Substitutions in a nanobody against citrate lyase acyl carrier protein

The target was the citrate lyase acyl carrier protein from Bacillota.

Target sequence: MEIKKAAVAGTMESSDVYVEIKPASDIAVQIESVVAQQFGEEIERVVRQVLEENGVKGAHVSLNDKGAVECVIRARVETAIRRGEGERDQ

Starting nanobody, numbered sequentially along the chain: EVQLLESGGGEVQPGGSLRLSCAASGFTFSDYVMSWYRQAPGKQREWVSIIQTGGDTDYAESVKGRFTISRDNAKNTLYLQMSSLRAEDTAVYYCARGGGLDPDDSDSFGKIYWGQGTLVTVKP

Computed backbone of the complex, before any changes:
């Protein structure tokens, strides 16, 4: 999938994660989390896994995590990918 | 310098309507995802609505069907049309800027910029 425009999924609320995605030539993931010191590498691994599973080869992704569980993180990243792809179906 | 200036707040009776505006400057408005949040006294700031760069919108369940987010890229202005207002809608409403495509603004990626807020009071 190709990311063509900036998009956001999720919110800054407690137990949610705010995910922002934009087009880029490489993959970069930036994470701010209330648990970043302990789980930042695990969150990044999950995000990169979702990007790979969706065939995203170029995107900058930012997460601001307010305590989301992993399944919420995955869901928000997938939604951000679909919104960033625009009108194309995969 | 990014600036977001909200206006349009005030007192209203239950069932009434208000239109909030957010005048934006210091960035290419059309490149950015824009949102409304609100904060009631003693509560955490909560999300209200979002409008994506392509125009797609979404709403918190508590306001869906009553609030409409829109944008006018020619005027660099974000709007929130609020109707059927309830006492629980009483809060300070904040304009927020999120993502964009500006390659020269990479240092702001992942940051949310907040306005100063405008107070909406729905009298009981």
């Amino acid at each position: 999938m190709e990311i063509k425009k900036a998009a956001v999924a999720g919110t800054m609320e407690s137990s949610d994660v705010y995910v922002e995605i934009k087009p880029a030539s490489d993959i970069a993931v930036q994470i701010e989390s209330v648990v970043a010191q302990q789980f930042g590498e695990e969150i990044e691994r999950v995000v990169r896994q979702v990007l790979e599973e969706n065939g995203v080869k170029g995107a900058h992704v930012s997460l601001n995590d307010k305590g989301a569980v992993e399944c919420v993180i995955r869901a928000r990243v997938e939604t951000a990918i679909r919104r960033g792809e625009g009108e194309r179906d995969q | 310098e990014v600036q977001l200036l909200e206006s349009g707040g005030g007192e209203v009776q239950p069932g009434g309507s208000l239109r909030l505006s957010c005048a934006a400057s210091g960035f290419t408005f059309s490149d950015y995802v824009m949102s409304w949040y609100r904060q009631a006294p003693g509560k955490q700031r909560e999300w209200v609505s979002i409008i994506q760069t392509g125009g797609d919108t979404d709403y918190a369940e508590s306001v869906k069907g009553r609030f409409t987010i829109s944008r006018d890229n020619a005027k660099n202005t974000l709007y929130l049309q609020m109707s059927s207002l309830r006492a629980e809608d009483t809060a300070v409403y904040y304009c927020a800027r999120g993502g964009g495509l500006d390659p020269d603004d990479s240092d702001s990626f992942g940051k949310i910029y907040w306005g100063q807020g405008t107070l909406v009071t729905v009298k009981p």

Every structure and outcome described here was computed, and none was measured.

1. With lysine in place of Asp58, the binder's predicted hold on the target was much weaker. In the starting design, which served as the first template, this CDR2 aspartate formed a salt bridge with Arg83 on a target helix. The variant could not be placed reliably, but the charge reversal probably turned an attraction into a repulsion.

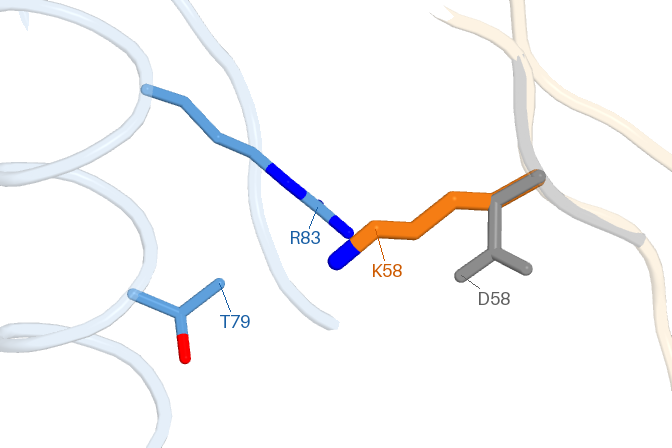
Lysine (orange) in place of Asp58 (gray), laid onto the template's pose, with target Thr79 and Arg83 in blue. The close-ups each come from a single predicted structure, whose polar contacts are dashed; only those that persist from model to model count as bonds in the text.

2. Once it had glutamate in place of Gln52 and tyrosine in place of Leu101, the binder was predicted to bind far more loosely. Gln52 in CDR2 had hydrogen-bonded to the backbone of target Val8, while Leu101 in CDR3 had rested against target Lys5, Ala6 and Pro23. No dependable complex emerged, and the loss could not be assigned to either substitution.

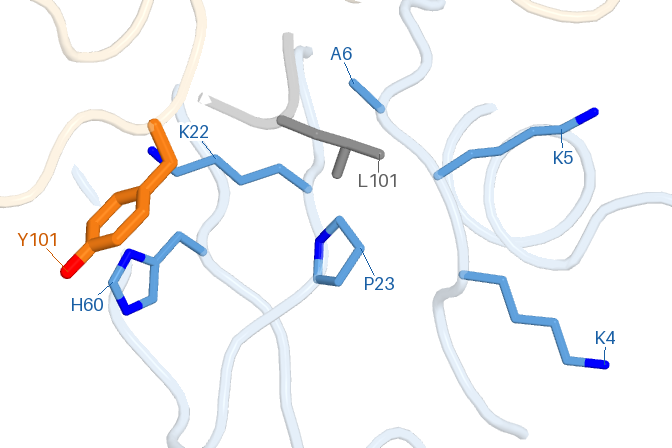
Tyrosine in place of Leu101, laid onto the template's pose near target Lys5, Ala6, Lys22 and Pro23.

3. The model estimated that glutamine in place of Thr53, together with tyrosine in place of Ile112, diminished binding. Thr53 in CDR2 had made a hydrogen bond to the backbone of target Ala6, and Ile112 in CDR3 had lain against target Met12 and Tyr18. Either larger side chain may have fitted poorly, though the variant's position was too uncertain to tell.

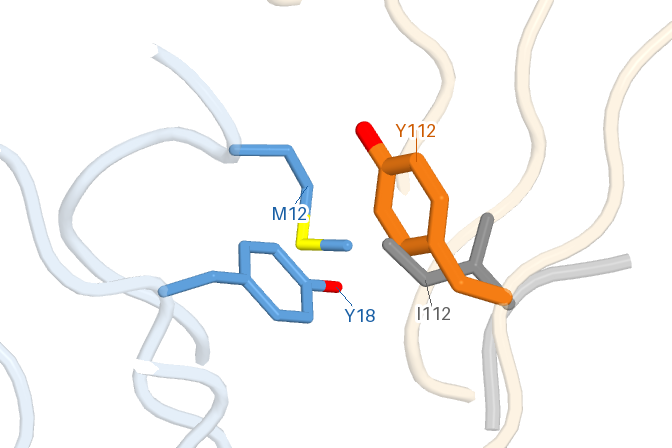
Tyrosine in place of Ile112, beside target Met12 and Tyr18.

4. The computed effect of serine in place of Asp58 on binding was negative. The new contacts were unresolved, but a neutral serine could not have kept the salt bridge to target Arg83. Removing the charge cost less than reversing it had, which suggested that this position favored an acid.

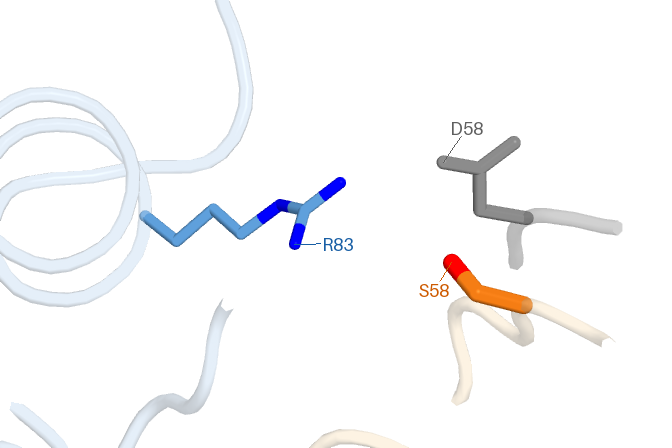
Serine in place of Asp58, with target Arg83.

5. Carrying glutamine in place of Phe109 and arginine in place of Gly110, the binder was greatly impaired in predicted binding relative to the template. The CDR3 phenylalanine had spread across the target's strands at Glu20, Lys22, His60, Val61 and Ser62, while the glycine had only grazed target Glu20 and Ser62. The variant found no convincing placement. Loss of the ring, crowding by arginine, or both could have been responsible.

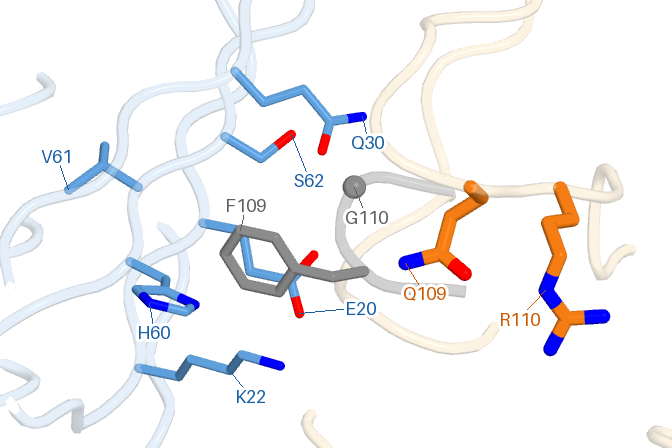
Glutamine in place of Phe109 and arginine in place of Gly110, laid onto the template's pose near target Glu20, Lys22, His60 and Ser62.

6. For the variant with serine in place of Gly98 and asparagine in place of Gly110, modelled binding was weaker than the template's. Both CDR3 glycines had made only marginal contact, Gly98 with target Tyr18 and Glu20, and Gly110 with target Glu20 and Ser62. Those contacts did not explain the loss, and no trustworthy structure was obtained. Glycine permits backbone angles that other residues resist, so the loop's shape may have suffered.

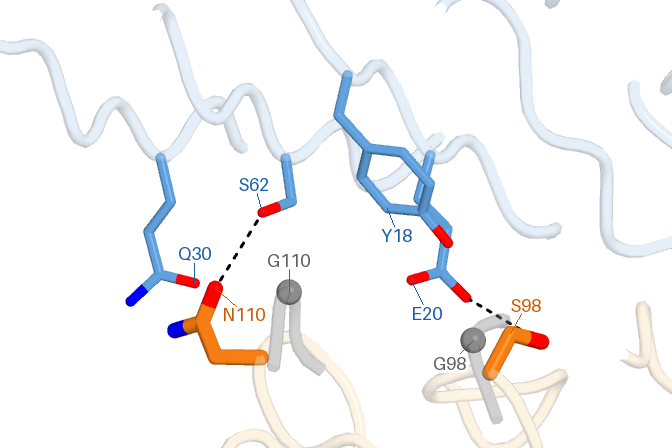
Serine in place of Gly98 and asparagine in place of Gly110, with target Tyr18, Glu20, Gln30 and Ser62.

7. With alanine in place of Val33 and serine in place of Thr53, the binder's computed hold was far weaker. Val33 in CDR1 had packed against Ala7 and Val8 on a target strand, next to the bond between binder Thr53 and target Ala6. Trimming both side chains may have left this patch poorly filled, but the binding geometry was uncertain and the two effects could not be separated.

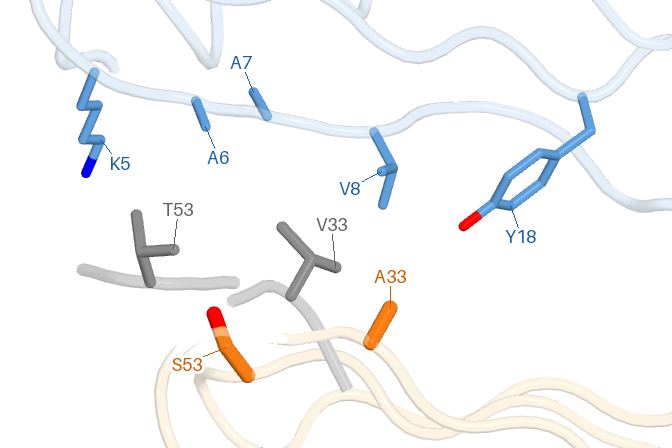
Alanine in place of Val33 and serine in place of Thr53, near target Ala6, Ala7 and Val8.

8. Given valine in place of Gln52, the binder was expected to bind much more loosely. Although the variant had no well-defined position, valine's side chain could not have reproduced the hydrogen bond to the backbone of target Val8. A need for glutamine's amide as a donor would also fit variant 2, since charged glutamate cannot donate such a bond.

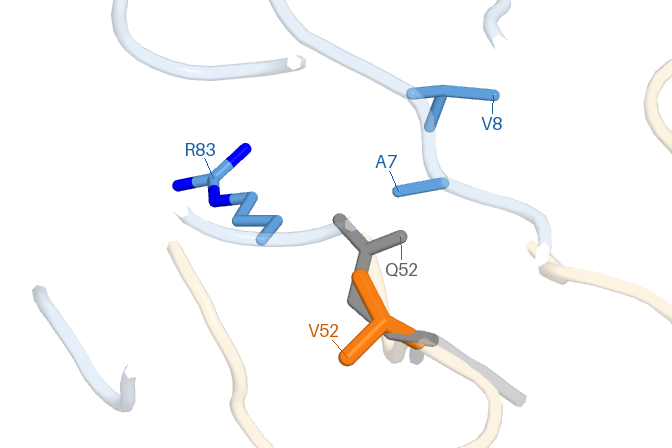
Valine in place of Gln52, with target Ala7, Val8 and Arg83.

9. The model estimated that aspartate in place of both Gly54 and Ser106 greatly boosted binding. Gly54 in CDR2 had only brushed target Lys5, whereas Asp54 lay against it and formed a salt bridge. In CDR3, Asp106 likewise turned a faint contact with target Lys22 into a salt bridge, and binder Phe109 gained packing against target Gln30. Pairing the lysines with acids probably explained the gain, though the share of each was unknown. This variant became the template.

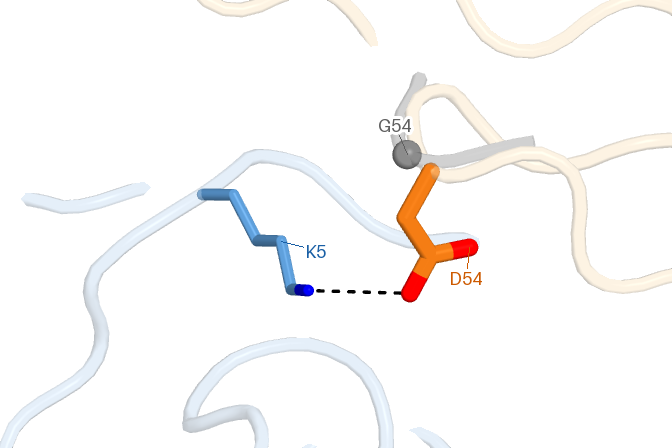
Aspartate in place of Gly54, beside target Lys5.

10. The predicted effect of valine in place of Ile50 and glutamine in place of Asp54 was negative. In CDR2, the shorter valine lost isoleucine's steady contact with target Val8, and Gln54 gave up the salt bridge, merely skimming target Lys5 and Arg83. Binder Leu101 also came away from target Lys5, while binder Asp56 gained contact with target Arg88. Lost packing and lost charge pairing could both have contributed.

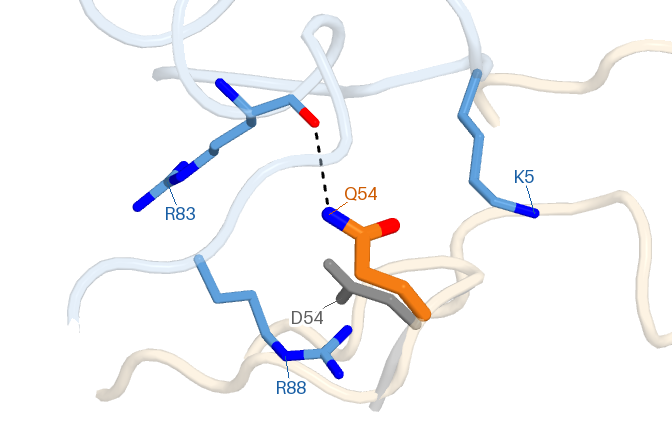
Glutamine in place of Asp54, with target Lys5, Arg83 and Arg88.

11. Carrying phenylalanine in place of Thr53, the binder was severely impaired in modelled binding. In this template, Thr53 touched target Lys5 and Ala6 only lightly, so there was little direct contact to lose. The variant could not be positioned with confidence. The ring may have been too bulky for this part of CDR2, as glutamine may have been in variant 3.

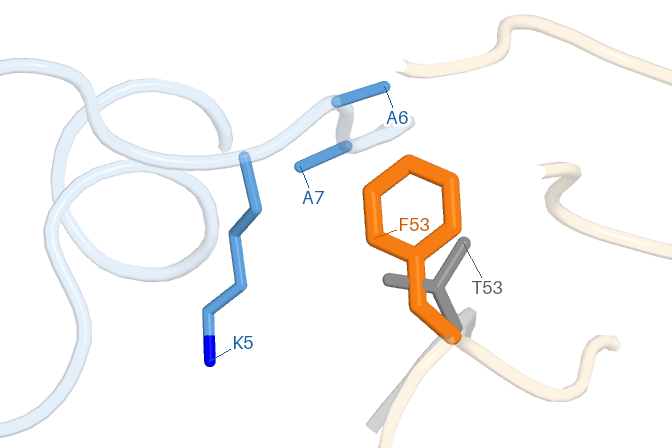
Phenylalanine in place of Thr53, laid onto the template's pose near target Lys5, Ala6 and Ala7.

12. For the variant with tyrosine in place of Leu101, predicted binding was stronger than the template's. Leucine had contacted target Lys5, Ala6 and Pro23, whereas tyrosine settled against target Lys22 and Pro23. Its flat ring plausibly suited the proline and the hydrocarbon stretch of the lysine. This pointed to Glu52 as the binder's liability in variant 2, although the templates differed. The variant became the new template.

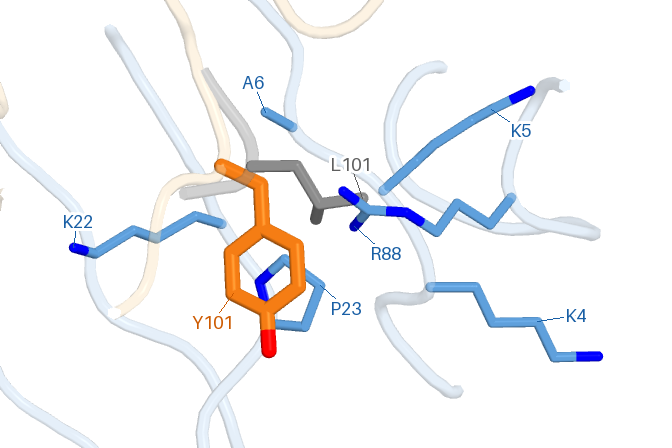
Tyrosine in place of Leu101, with target Lys5, Ala6, Lys22 and Pro23.

13. With serine in place of Asp106 and aspartate in place of Phe109, the binder's predicted hold was much weaker. The salt bridge to target Lys22 disappeared, and the ring's broad footprint shrank to a glancing contact with target Gln30. The binder shifted, so that its Val33 left target Ala7, its Tyr101 stopped packing against target Lys22, and its Glu46 moved away from the like charge of target Glu13. New backbone hydrogen bonds, from binder Gly100 to target Glu20 and Lys22 and from binder Tyr101 to that same lysine, apparently could not compensate.

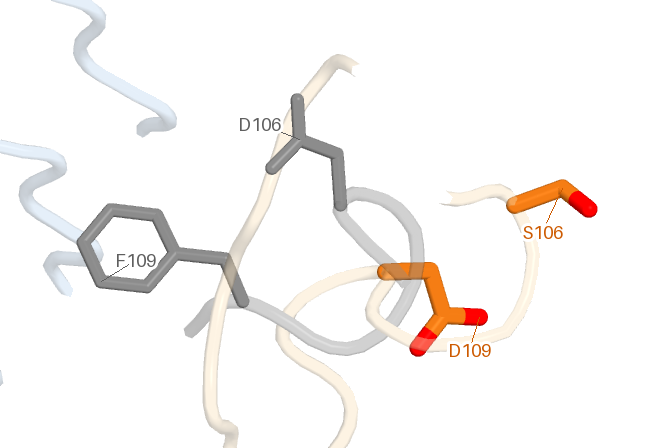
Serine in place of Asp106 and aspartate in place of Phe109, with the template laid onto the variant's pose.

14. Once it had methionine in place of Gly99, the binder was computed to bind far more loosely. This CDR3 position kept its backbone hydrogen bond to target Glu20 and added packing against it. However, binder Phe109 lost its contact with that glutamate, and binder Gly110 lost the backbone hydrogen bond it made there in the template. The new side chain seemed to displace more useful interactions.

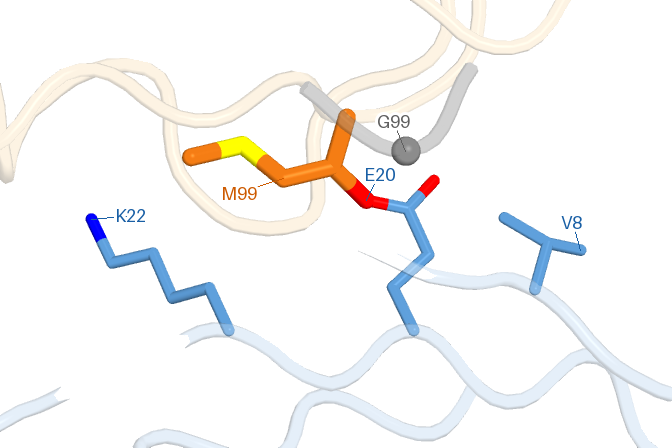
Methionine in place of Gly99, with target Val8, Glu20 and Lys22.

15. The model estimated that tryptophan in place of Gly99 sharply diminished binding. No reliable arrangement was found, leaving the fate of the backbone bond to target Glu20 unknown. Together with the methionine result, this suggested that the loop had little room for bulk here.

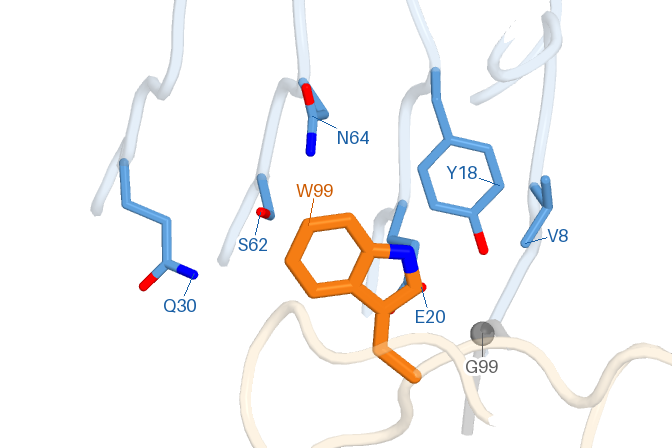
Tryptophan in place of Gly99, laid onto the template's pose near target Val8, Tyr18, Glu20 and Ser62.

16. The modelled effect of methionine in place of Gly98 on binding was negative. Glycine had scarcely reached target Val8, Tyr18 and Glu20, whereas methionine packed against Tyr18. Meanwhile, the backbone hydrogen bond of binder Gly99 switched from target Glu20 to Tyr18. The added contact perhaps came at the price of a less favorable loop shape, a reading also consistent with variant 6.

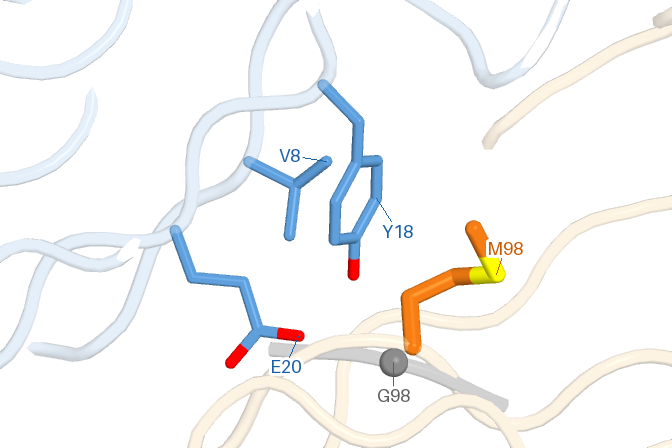
Methionine in place of Gly98, with target Val8, Tyr18 and Glu20.

The best design overall was variant 12, whose predicted binding was far stronger than the starting design's and whose interface was modelled with confidence. It carried aspartate in place of Gly54, tyrosine in place of Leu101 and aspartate in place of Ser106.

Final sequence: EVQLLESGGGEVQPGGSLRLSCAASGFTFSDYVMSWYRQAPGKQREWVSIIQTDGDTDYAESVKGRFTISRDNAKNTLYLQMSSLRAEDTAVYYCARGGGYDPDDDDSFGKIYWGQGTLVTVKP

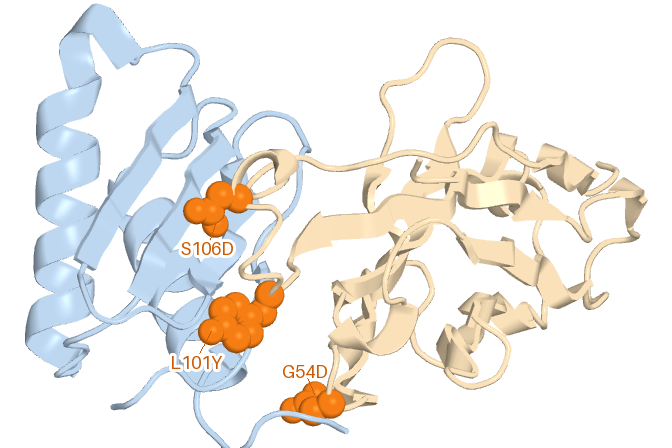
The whole final complex, with the target pale blue, the binder pale orange and the side chains that differ from the start as orange spheres.

The predictions favored a binder that met the target's basic residues with acids: Asp54 for target Lys5, Asp58 for target Arg83 and Asp106 for target Lys22. Of these, only Asp58 was varied alone. They also favored aromatic rings in CDR3, with Tyr101 against target Lys22 and Pro23, and Phe109 across the target's strands, although Phe109 was changed only alongside other residues. Around target Val8, the preferred binder kept Gln52 for its hydrogen bond and, on the evidence of paired substitutions, hydrophobic Val33 and Ile50 for packing.

The target loop from Thr11 to Glu13 was covered by binder Ile112 and framework residues Tyr37 and Trp47, the latter two never varied. The predictions argued against neutralizing or reversing the binder's salt-bridging acids, shrinking its packing side chains, or adding bulk at its Thr53. They also favored keeping glycine at binder positions 98 and 99, where large side chains could gain a contact while disturbing those around target Glu20.